# Nanobody mutants against a Rap1a/Tai family immunity protein

The target is a Rap1a/Tai family immunity protein from Lamprocystis.

Target sequence: MSPTIRSSALATALIAVMSLSAPASAVDDSSFNYETTKDLLAVCAAGMDAQAQVAAAFGCRAFIEATVQYHDAISDRKKLKRLICYPKGATIAGARDVFLAWGQKNADNTKQMNELPVVGLVRSLAQAYPCR

Starting nanobody, numbered sequentially along the chain: QVQLVESGGGLVQAGGSLRLSCAASGSVSSILAMGWYRQAPGKQRELVAAIIMEDWILYADSVKGRFTISRDNAKNTVYLQMNSLKPGDTAVYYCNLIQKANGEVLEYWGQGTQVTVSS

In silico complex, binder last:
């Protein structure tokens, strides 16, 4: 059984602009360089000005979509051990919620927060959607 | 070009519920996002909930599990169902719309509707 997470978005490229001085925003322009798991968590989280939030949503969704597609394609084609086994009905938005919840729980783990974004994302999804 | 009309605010006791509505009219085109922001006295405006690209739903942590955002695409209307209201939810609630029209990304705000939660 090869669980495939559904992708349903058409993406329109939006110009990501520096957040105006909104004190609720925890993200800045450097977060969109996607250097660390903390950066991706900030991009995926709520709390930006409205236009910045739209740009962040496109970035977050695209990052998760690409990670999921790569994992699925490599696992299916190469017969590699799967790290993530999605339940029926899993969605990209659900994967975001898993990642954010994991990030809140692990915010104090500086080593994990400084890992590459894809590493933190896969860790969170593999923990939530383990394979038997 | 786009008008946002909010309704449903008012005074309610703690633990109560309200349902906000925001209807978009005028030259509505390709909607990228609709959502709700709020501003309490002496505070900065903050995201409450948004629907982005039809199915990307965000909630502020402070309202998760209590508020539900939904949209009626035929009416270009977004709703905010607010349950288990707390005095800390007291604020002016603003509807926001972001759309793509004629190659531009345009942002619109409603006039705001007051929500007051008494203890």
């Amino acid at each position: 059984m090869s669980p495939t997470i559904r992708s349903s978005a058409l993406a329109t490229a939006l110009i990501a602009v520096m957040s105006l001085s909104a004190p609720a925003s925890a993200v800045d322009d450097s977060s969109f360089n996607y250097e660390t798991t903390k950066d991706l968590l900030a991009v995926c989280a709520a709390g930006m000005d409205a236009q910045a939030q739209v740009a962040a949503a496109f970035g977050c969704r695209a990052f998760i979509e690409a990670t999921v597609q790569y994992h699925d394609a490599i696992s299916d084609r190469k017969k590699l051990k799967r790290l993530i086994c999605y339940p029926k009905g899993a969605t990209i938005a659900g994967a975001r919620d898993v990642f954010l919840a994991w990030g809140q729980k692990n915010a104090d783990n500086t080593k994990q927060m400084n890992e590459l974004p894809v590493v933190g994302l896969v860790r969170s999804l593999a923990q939530a959607y383990p394979c038997r | 070009q786009v008008q946002l009309v909010e309704s449903g605010g008012g005074l309610v006791q703690a633990g109560g519920s309200l349902r906000l509505s925001c209807a978009a009219s005028g030259s509505v085109s390709s909607i990228l996002a609709m959502g709700w922001y709020r501003q309490a006295p002496g505070k900065q405006r903050e995201l409450v909930a948004a629907i982005i690209m039809e199915d990307w739903i965000l909630y502020a942590d402070s309202v998760k599990g209590r508020f539900t955002i939904s949209r009626d695409n035929a009416k270009n209307t977004v709703y905010l169902q607010m349950n288990s209201l707390k005095p800390g939810d007291t604020a002016v609630y603003y509807c926001n719309l972001i759309q793509k029209a004629n190659g531009e990304v345009l942002e619109y705000w409603g006039q705001g509707t007051q929500v007051t939660v008494s203890s």

All structures and binding outcomes here are computed, not measured.

## M53W/W56L

In the binder's CDR2, Met53 rests on target Phe58, while Trp56 spreads over target Ala57, Cys60, Arg61, Ile92, Ala93 and Arg96. All told, the M53W/W56L variant is predicted to bind far more weakly than the start, which remains the running best. No reliable pose emerges. Leucine probably cannot cover the surface that tryptophan does, though the bulkier Trp53 may share the blame.

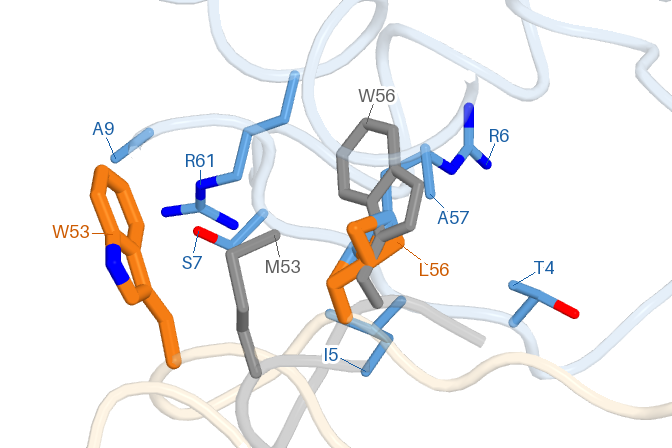
W56L and M53W near target Ala57 and Arg61, with old side chains gray, new ones orange and target residues blue. Dashes in these pictures mark polar contacts in a single prediction; a bond that most other predictions lack is treated as absent in the text.

## L32A/I57L

Binder Leu32, in CDR1, has no lasting target contact, and CDR2's Ile57 hydrogen-bonds through its backbone to target Arg96. Against the running best, L32A/I57L loses heavily on predicted affinity. Its placement is uncertain. Leucine retains the same backbone groups, so the contacts do not explain the loss.

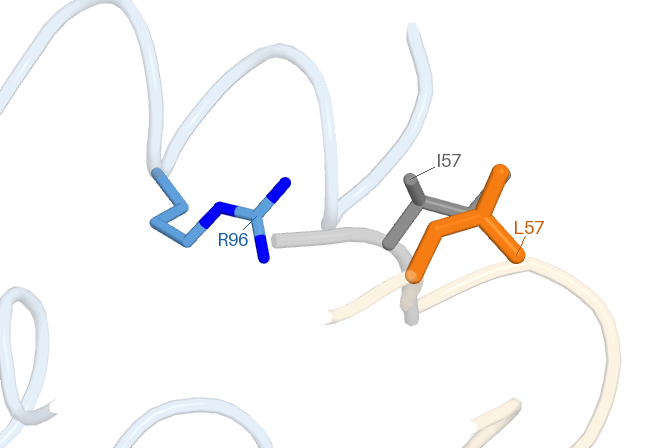
I57L beside target Arg96.

## I52R/D55G

In CDR2, Ile52 sits against Gln53, Val54 and Ala57 of a target helix, and Asp55 forms a salt bridge with target Arg61. I52R/D55G presumably makes the binder much inferior to the running best. The model cannot place it with confidence. Glycine cannot form the salt bridge, and arginine likely suits the largely nonpolar patch poorly.

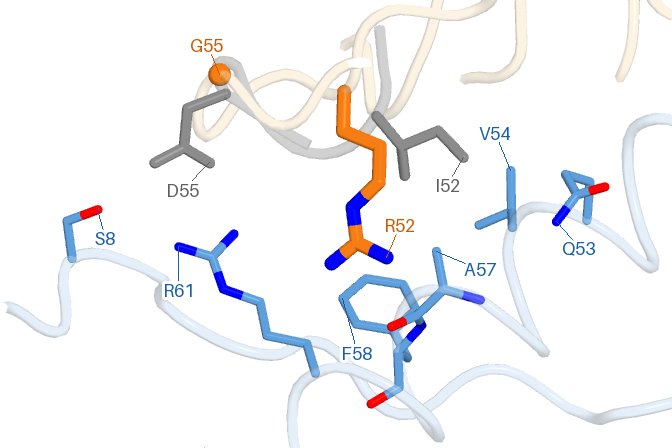
I52R and D55G overlaid on the earlier pose, near target Gln53, Val54, Ala57 and Arg61.

## M53F/D55A

Binder Met53 touches target Phe58, and Asp55 pairs with target Arg61. M53F/D55A leaves the binder's predicted hold far looser. No dependable pose results. Losing the negative charge is again a plausible cause, but a rigid ring may also fit worse than flexible methionine.

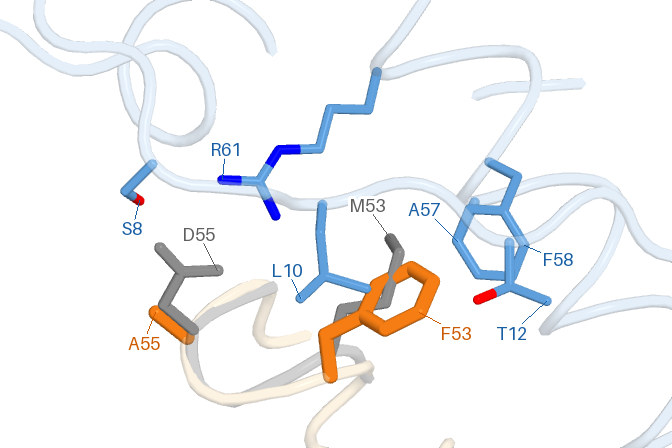
M53F and D55A overlaid on the earlier pose, near target Phe58 and Arg61.

## W56Q/I57N

This mutant replaces the binder's broadly packed Trp56 and its neighbour Ile57, whose backbone binds target Arg96. All told, W56Q/I57N is expected to bind much more weakly. Its pose is unresolved. A smaller, polar glutamine probably makes a poor cover for target Ile92 and the nearby alanines.

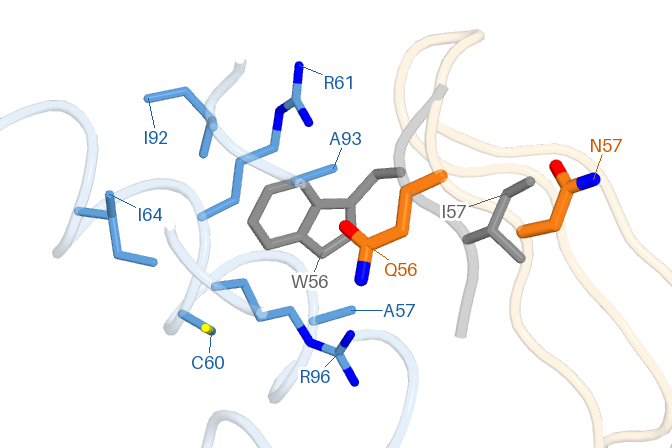
W56Q and I57N near target Ala57, Ile92, Ala93 and Arg96.

## V105T/E107P

In the binder's CDR3, Val105 has no consistent target contact and Glu107 lies against target Gln51. Against the running best, V105T/E107P wins on predicted affinity by a wide margin, and both mutations are carried forward. Thr105 grazes Gln51, Pro107 still leans on it, and the pose shifts, bringing binder Leu32 onto target Val54. The gain may come from this reseating, but neither mutation can be credited alone.

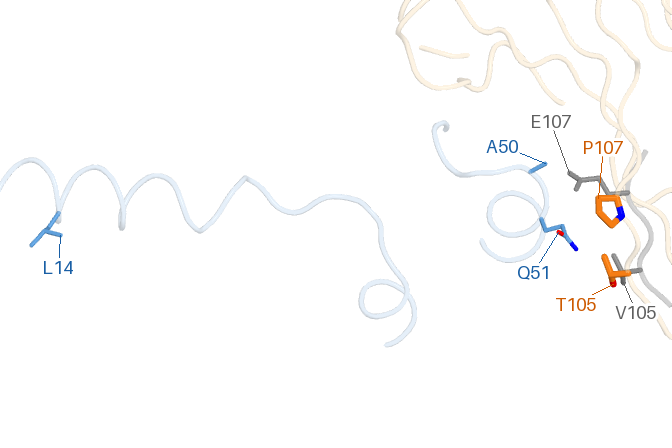
E107P and V105T near target Ala50 and Gln51.

## L32H/L58T

Binder Leu32 now meets target Val54, and CDR2's Leu58 lies against target Gln53 and Arg96. L32H/L58T presumably makes the binder far inferior to the running best. No trustworthy pose is found. Both mutations exchange leucine for something more polar, which likely weakens the packing.

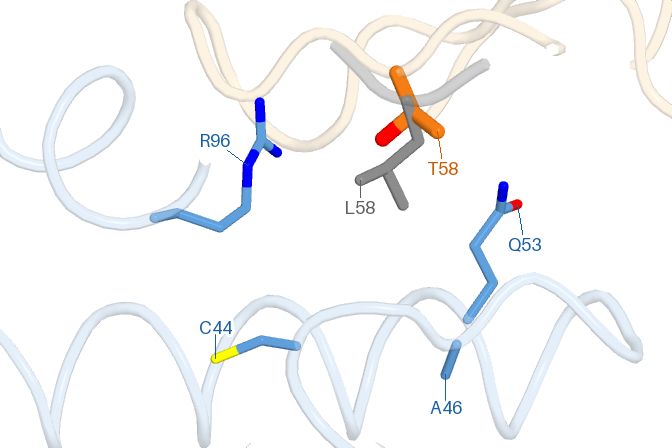
L58T near target Ala46, Gln53 and Arg96.

## L58W/N96Y

Binder Leu58 touches target Gln53 and Arg96, while Asn96, at the base of CDR3, only brushes target Ala50. L58W/N96Y leaves the modelled hold much looser.

Trp58 hydrogen-bonds to the backbone of target Ala45 and meets target Gly47. Tyr96 rests on Ala50 and hydrogen-bonds to Gln53. Elsewhere, binder Leu47 trades target Ala46 for Gly47, binder Tyr37 loses its packing on Ala50, and binder Ile52 leaves target Val54. The large rings seem to make new contacts at the expense of the existing fit.

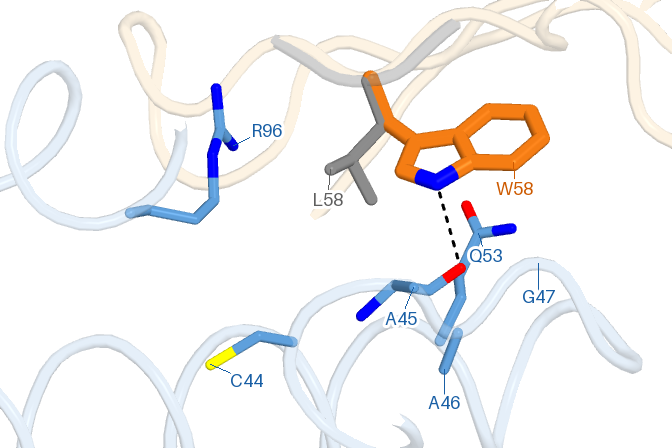
L58W near target Ala45, Gly47, Gln53 and Arg96.

## W56E/P107E

Binder Trp56 covers the patch between target Ala57 and Arg96, and Pro107 touches target Gln51. All told, W56E/P107E is predicted to bind far more weakly. The model settles on no clear pose. Although target arginines border the patch, a negative charge probably cannot substitute for tryptophan's broad ring.

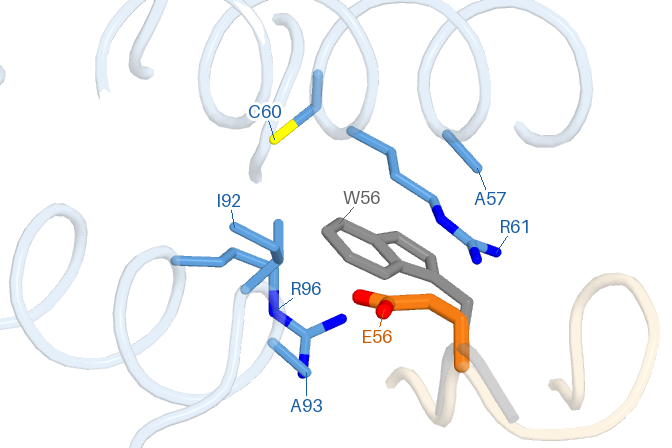
W56E overlaid on the earlier pose, near target Arg61, Ile92 and Arg96.

## Y59F/I98V

Binder Tyr59, in CDR2, skims target Ala46, and CDR3's Ile98 contacts target Ala50, Gln51 and Val54. Against the running best, Y59F/I98V roughly ties on predicted affinity and is not kept. Phe59 still skims Ala46, while Val98 retains Ala50 and Val54 but loses Gln51. The tyrosine hydroxyl and isoleucine's extra carbon appear to matter little.

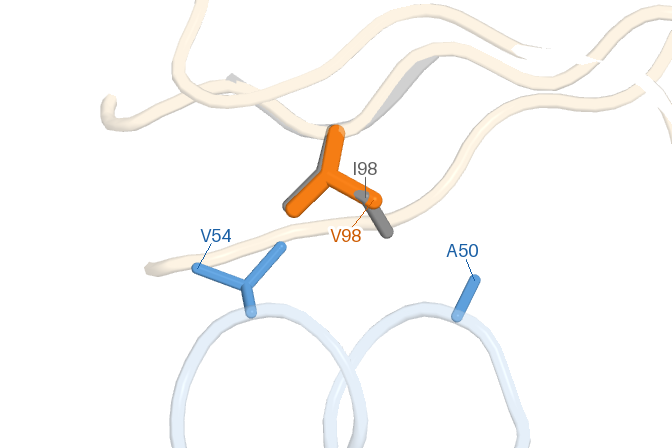
I98V near target Ala50 and Val54, with the old binder overlaid on the new pose.

## I57F/L58T

The backbone of binder Ile57 bonds to target Arg96, and Leu58 packs against Arg96 and target Gln53. I57F/L58T presumably makes the binder greatly inferior to the running best. Phe57 preserves the hydrogen bond, but Thr58 hardly reaches either partner. Binder Tyr37 gains a hydrogen bond to Gln53, and binder Leu47 meets target Gly47. These apparently cannot offset the packing lost with the shorter threonine, although Phe57 may carry its own cost.

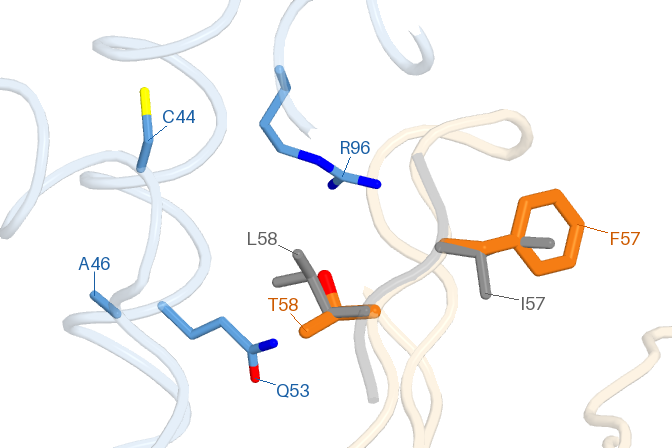
L58T and I57F near target Gln53 and Arg96.

## L58H/P107S

Binder Leu58 rests on target Gln53 and Arg96, and Pro107 on target Gln51. L58H/P107S leaves the predicted hold far looser. The pose is uncertain. Histidine's flat, polar ring may fit badly in leucine's place, and serine may loosen CDR3.

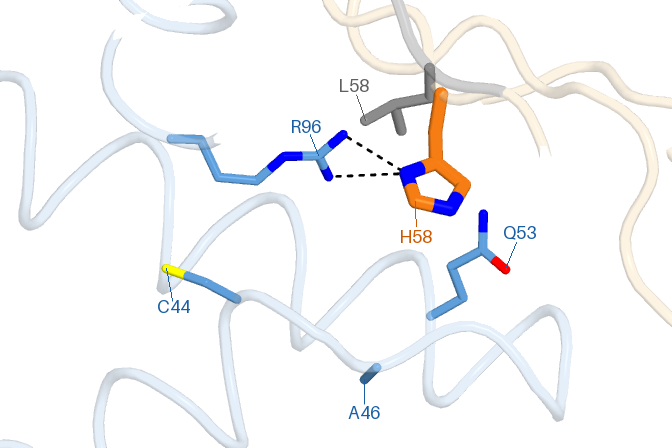
L58H near target Gln53 and Arg96.

## L58F/N96F

Phenylalanines replace binder Leu58, against target Gln53 and Arg96, and Asn96, at the edge of target Ala50. All told, L58F/N96F is expected to bind much more weakly. It has no convincing pose. Together with L58W/N96Y, this suggests that at least one site lacks room for a ring.

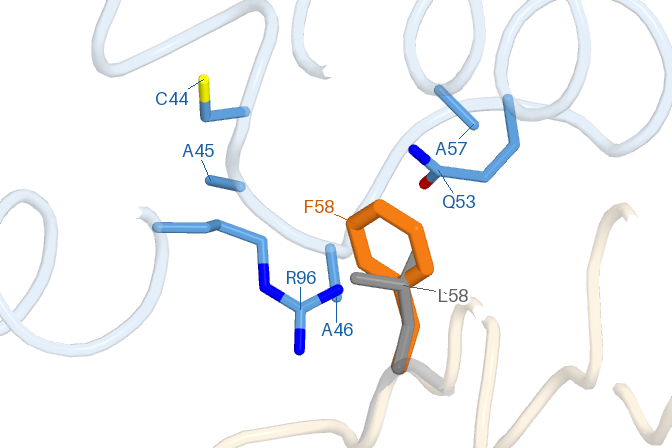
L58F overlaid on the earlier pose, near target Ala46, Gln53 and Arg96.

## I57D/Y59L

Binder Ile57 reaches target Arg96 through its backbone, and Tyr59 lightly touches target Ala46. Against the running best, I57D/Y59L loses by a long way on computed affinity. No firm pose emerges. Neither old side chain does much at the interface, so the cause may lie in the shape of CDR2.

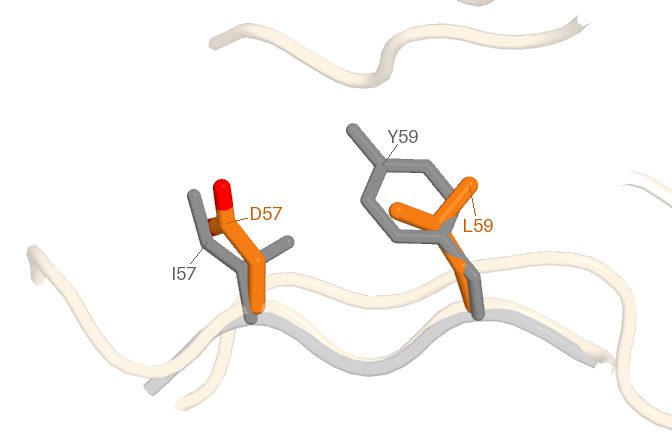
I57D and Y59L overlaid on the earlier pose, with no target residue close enough to draw.

## I52Y/P107E

Binder Ile52 lies on target Gln53, Val54 and Ala57, and Pro107 on target Gln51. I52Y/P107E presumably makes the binder superior to the running best, and both mutations are kept.

Tyr52 contacts the same helix residues, while the restored Glu107 both packs against Gln51 and hydrogen-bonds to it. Binder Tyr37 loses its hydrogen bond to the backbone of target Ala50. The ring may cover the helix more fully and the glutamate bond may help, but their contributions cannot be separated. Proline at 107 is evidently dispensable in this setting.

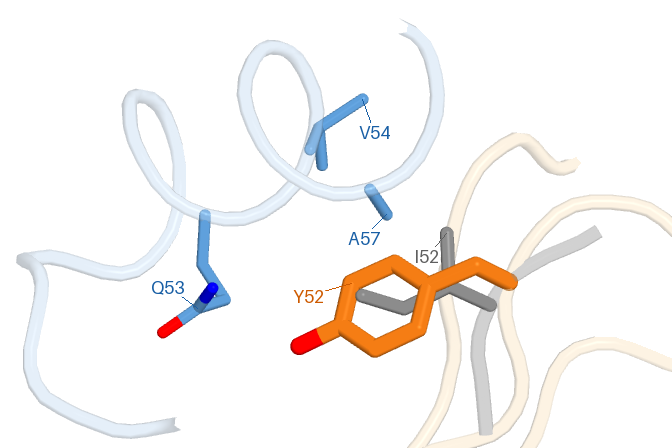
I52Y against target Gln53, Val54 and Ala57.

## I57V/N96I

Binder Ile57 supplies the backbone bond to target Arg96, and Asn96 just reaches target Ala50. I57V/N96I leaves the predicted hold much looser. The binder cannot be placed reliably. The contacts offer no explanation, though either residue could help support its loop.

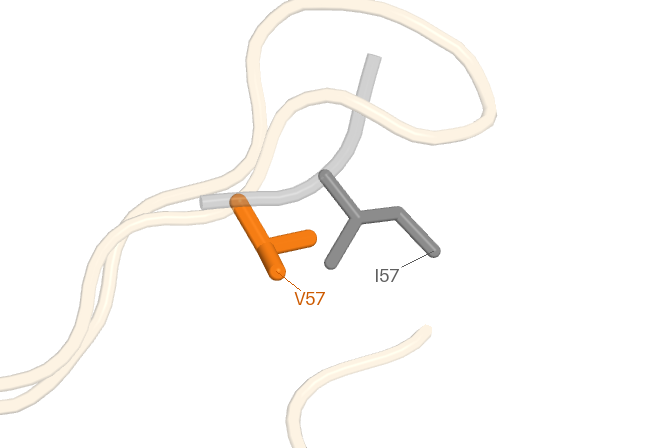
I57V, with no target residue close enough to draw.

## The final design

The overall best carries I52Y/V105T, with position 107 back at its original glutamate. It is predicted to bind far more strongly than the start, with a confidently modelled interface.

Final sequence: QVQLVESGGGLVQAGGSLRLSCAASGSVSSILAMGWYRQAPGKQRELVAAIYMEDWILYADSVKGRFTISRDNAKNTVYLQMNSLKPGDTAVYYCNLIQKANGETLEYWGQGTQVTVSS

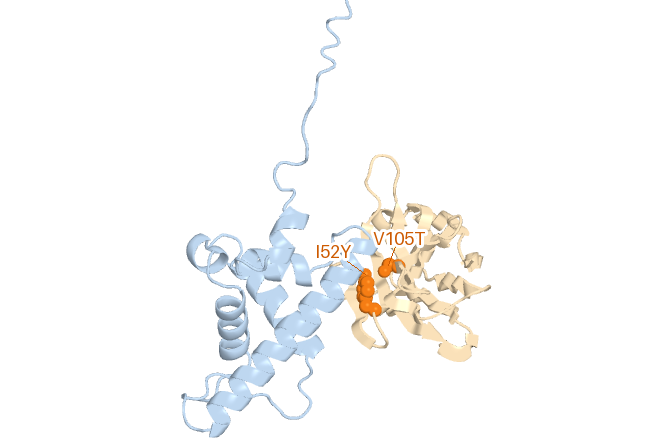
The final complex, with the target pale blue, the binder pale orange and the changed side chains as orange spheres.

## What this target wants

The predictions favor a binder anchored by CDR2. Trp56 spreads a large ring over the patch around target Ala57 and Ile92, Asp55 supplies a negative charge for target Arg61, and Met53 packs against Arg61 and target Phe58. Tyr52 covers target Gln53, Val54 and Ala57. Ile57 offers its backbone to target Arg96, and Leu58, which ends up against target Ala46 and Gln53, fares best as a medium-sized aliphatic residue.

Around this core, the models favor nonpolar cover for target Ala50 and Val54, from binder Leu32, Tyr37, Ile98 and Trp109, with valine apparently tolerated at 98. Binder Leu47 meets target Ala46, binder Asp61 hydrogen-bonds to target Gln104, and Glu107 bonds to target Gln51. Thr105 is present in both improved designs.

The predictions argue against shrinking Trp56, removing Asp55's charge, putting arginine at 52 or rings at 53, and replacing Ile57, Leu58 or Asn96. Every mutation came paired with another, so these preferences for single positions remain inferences.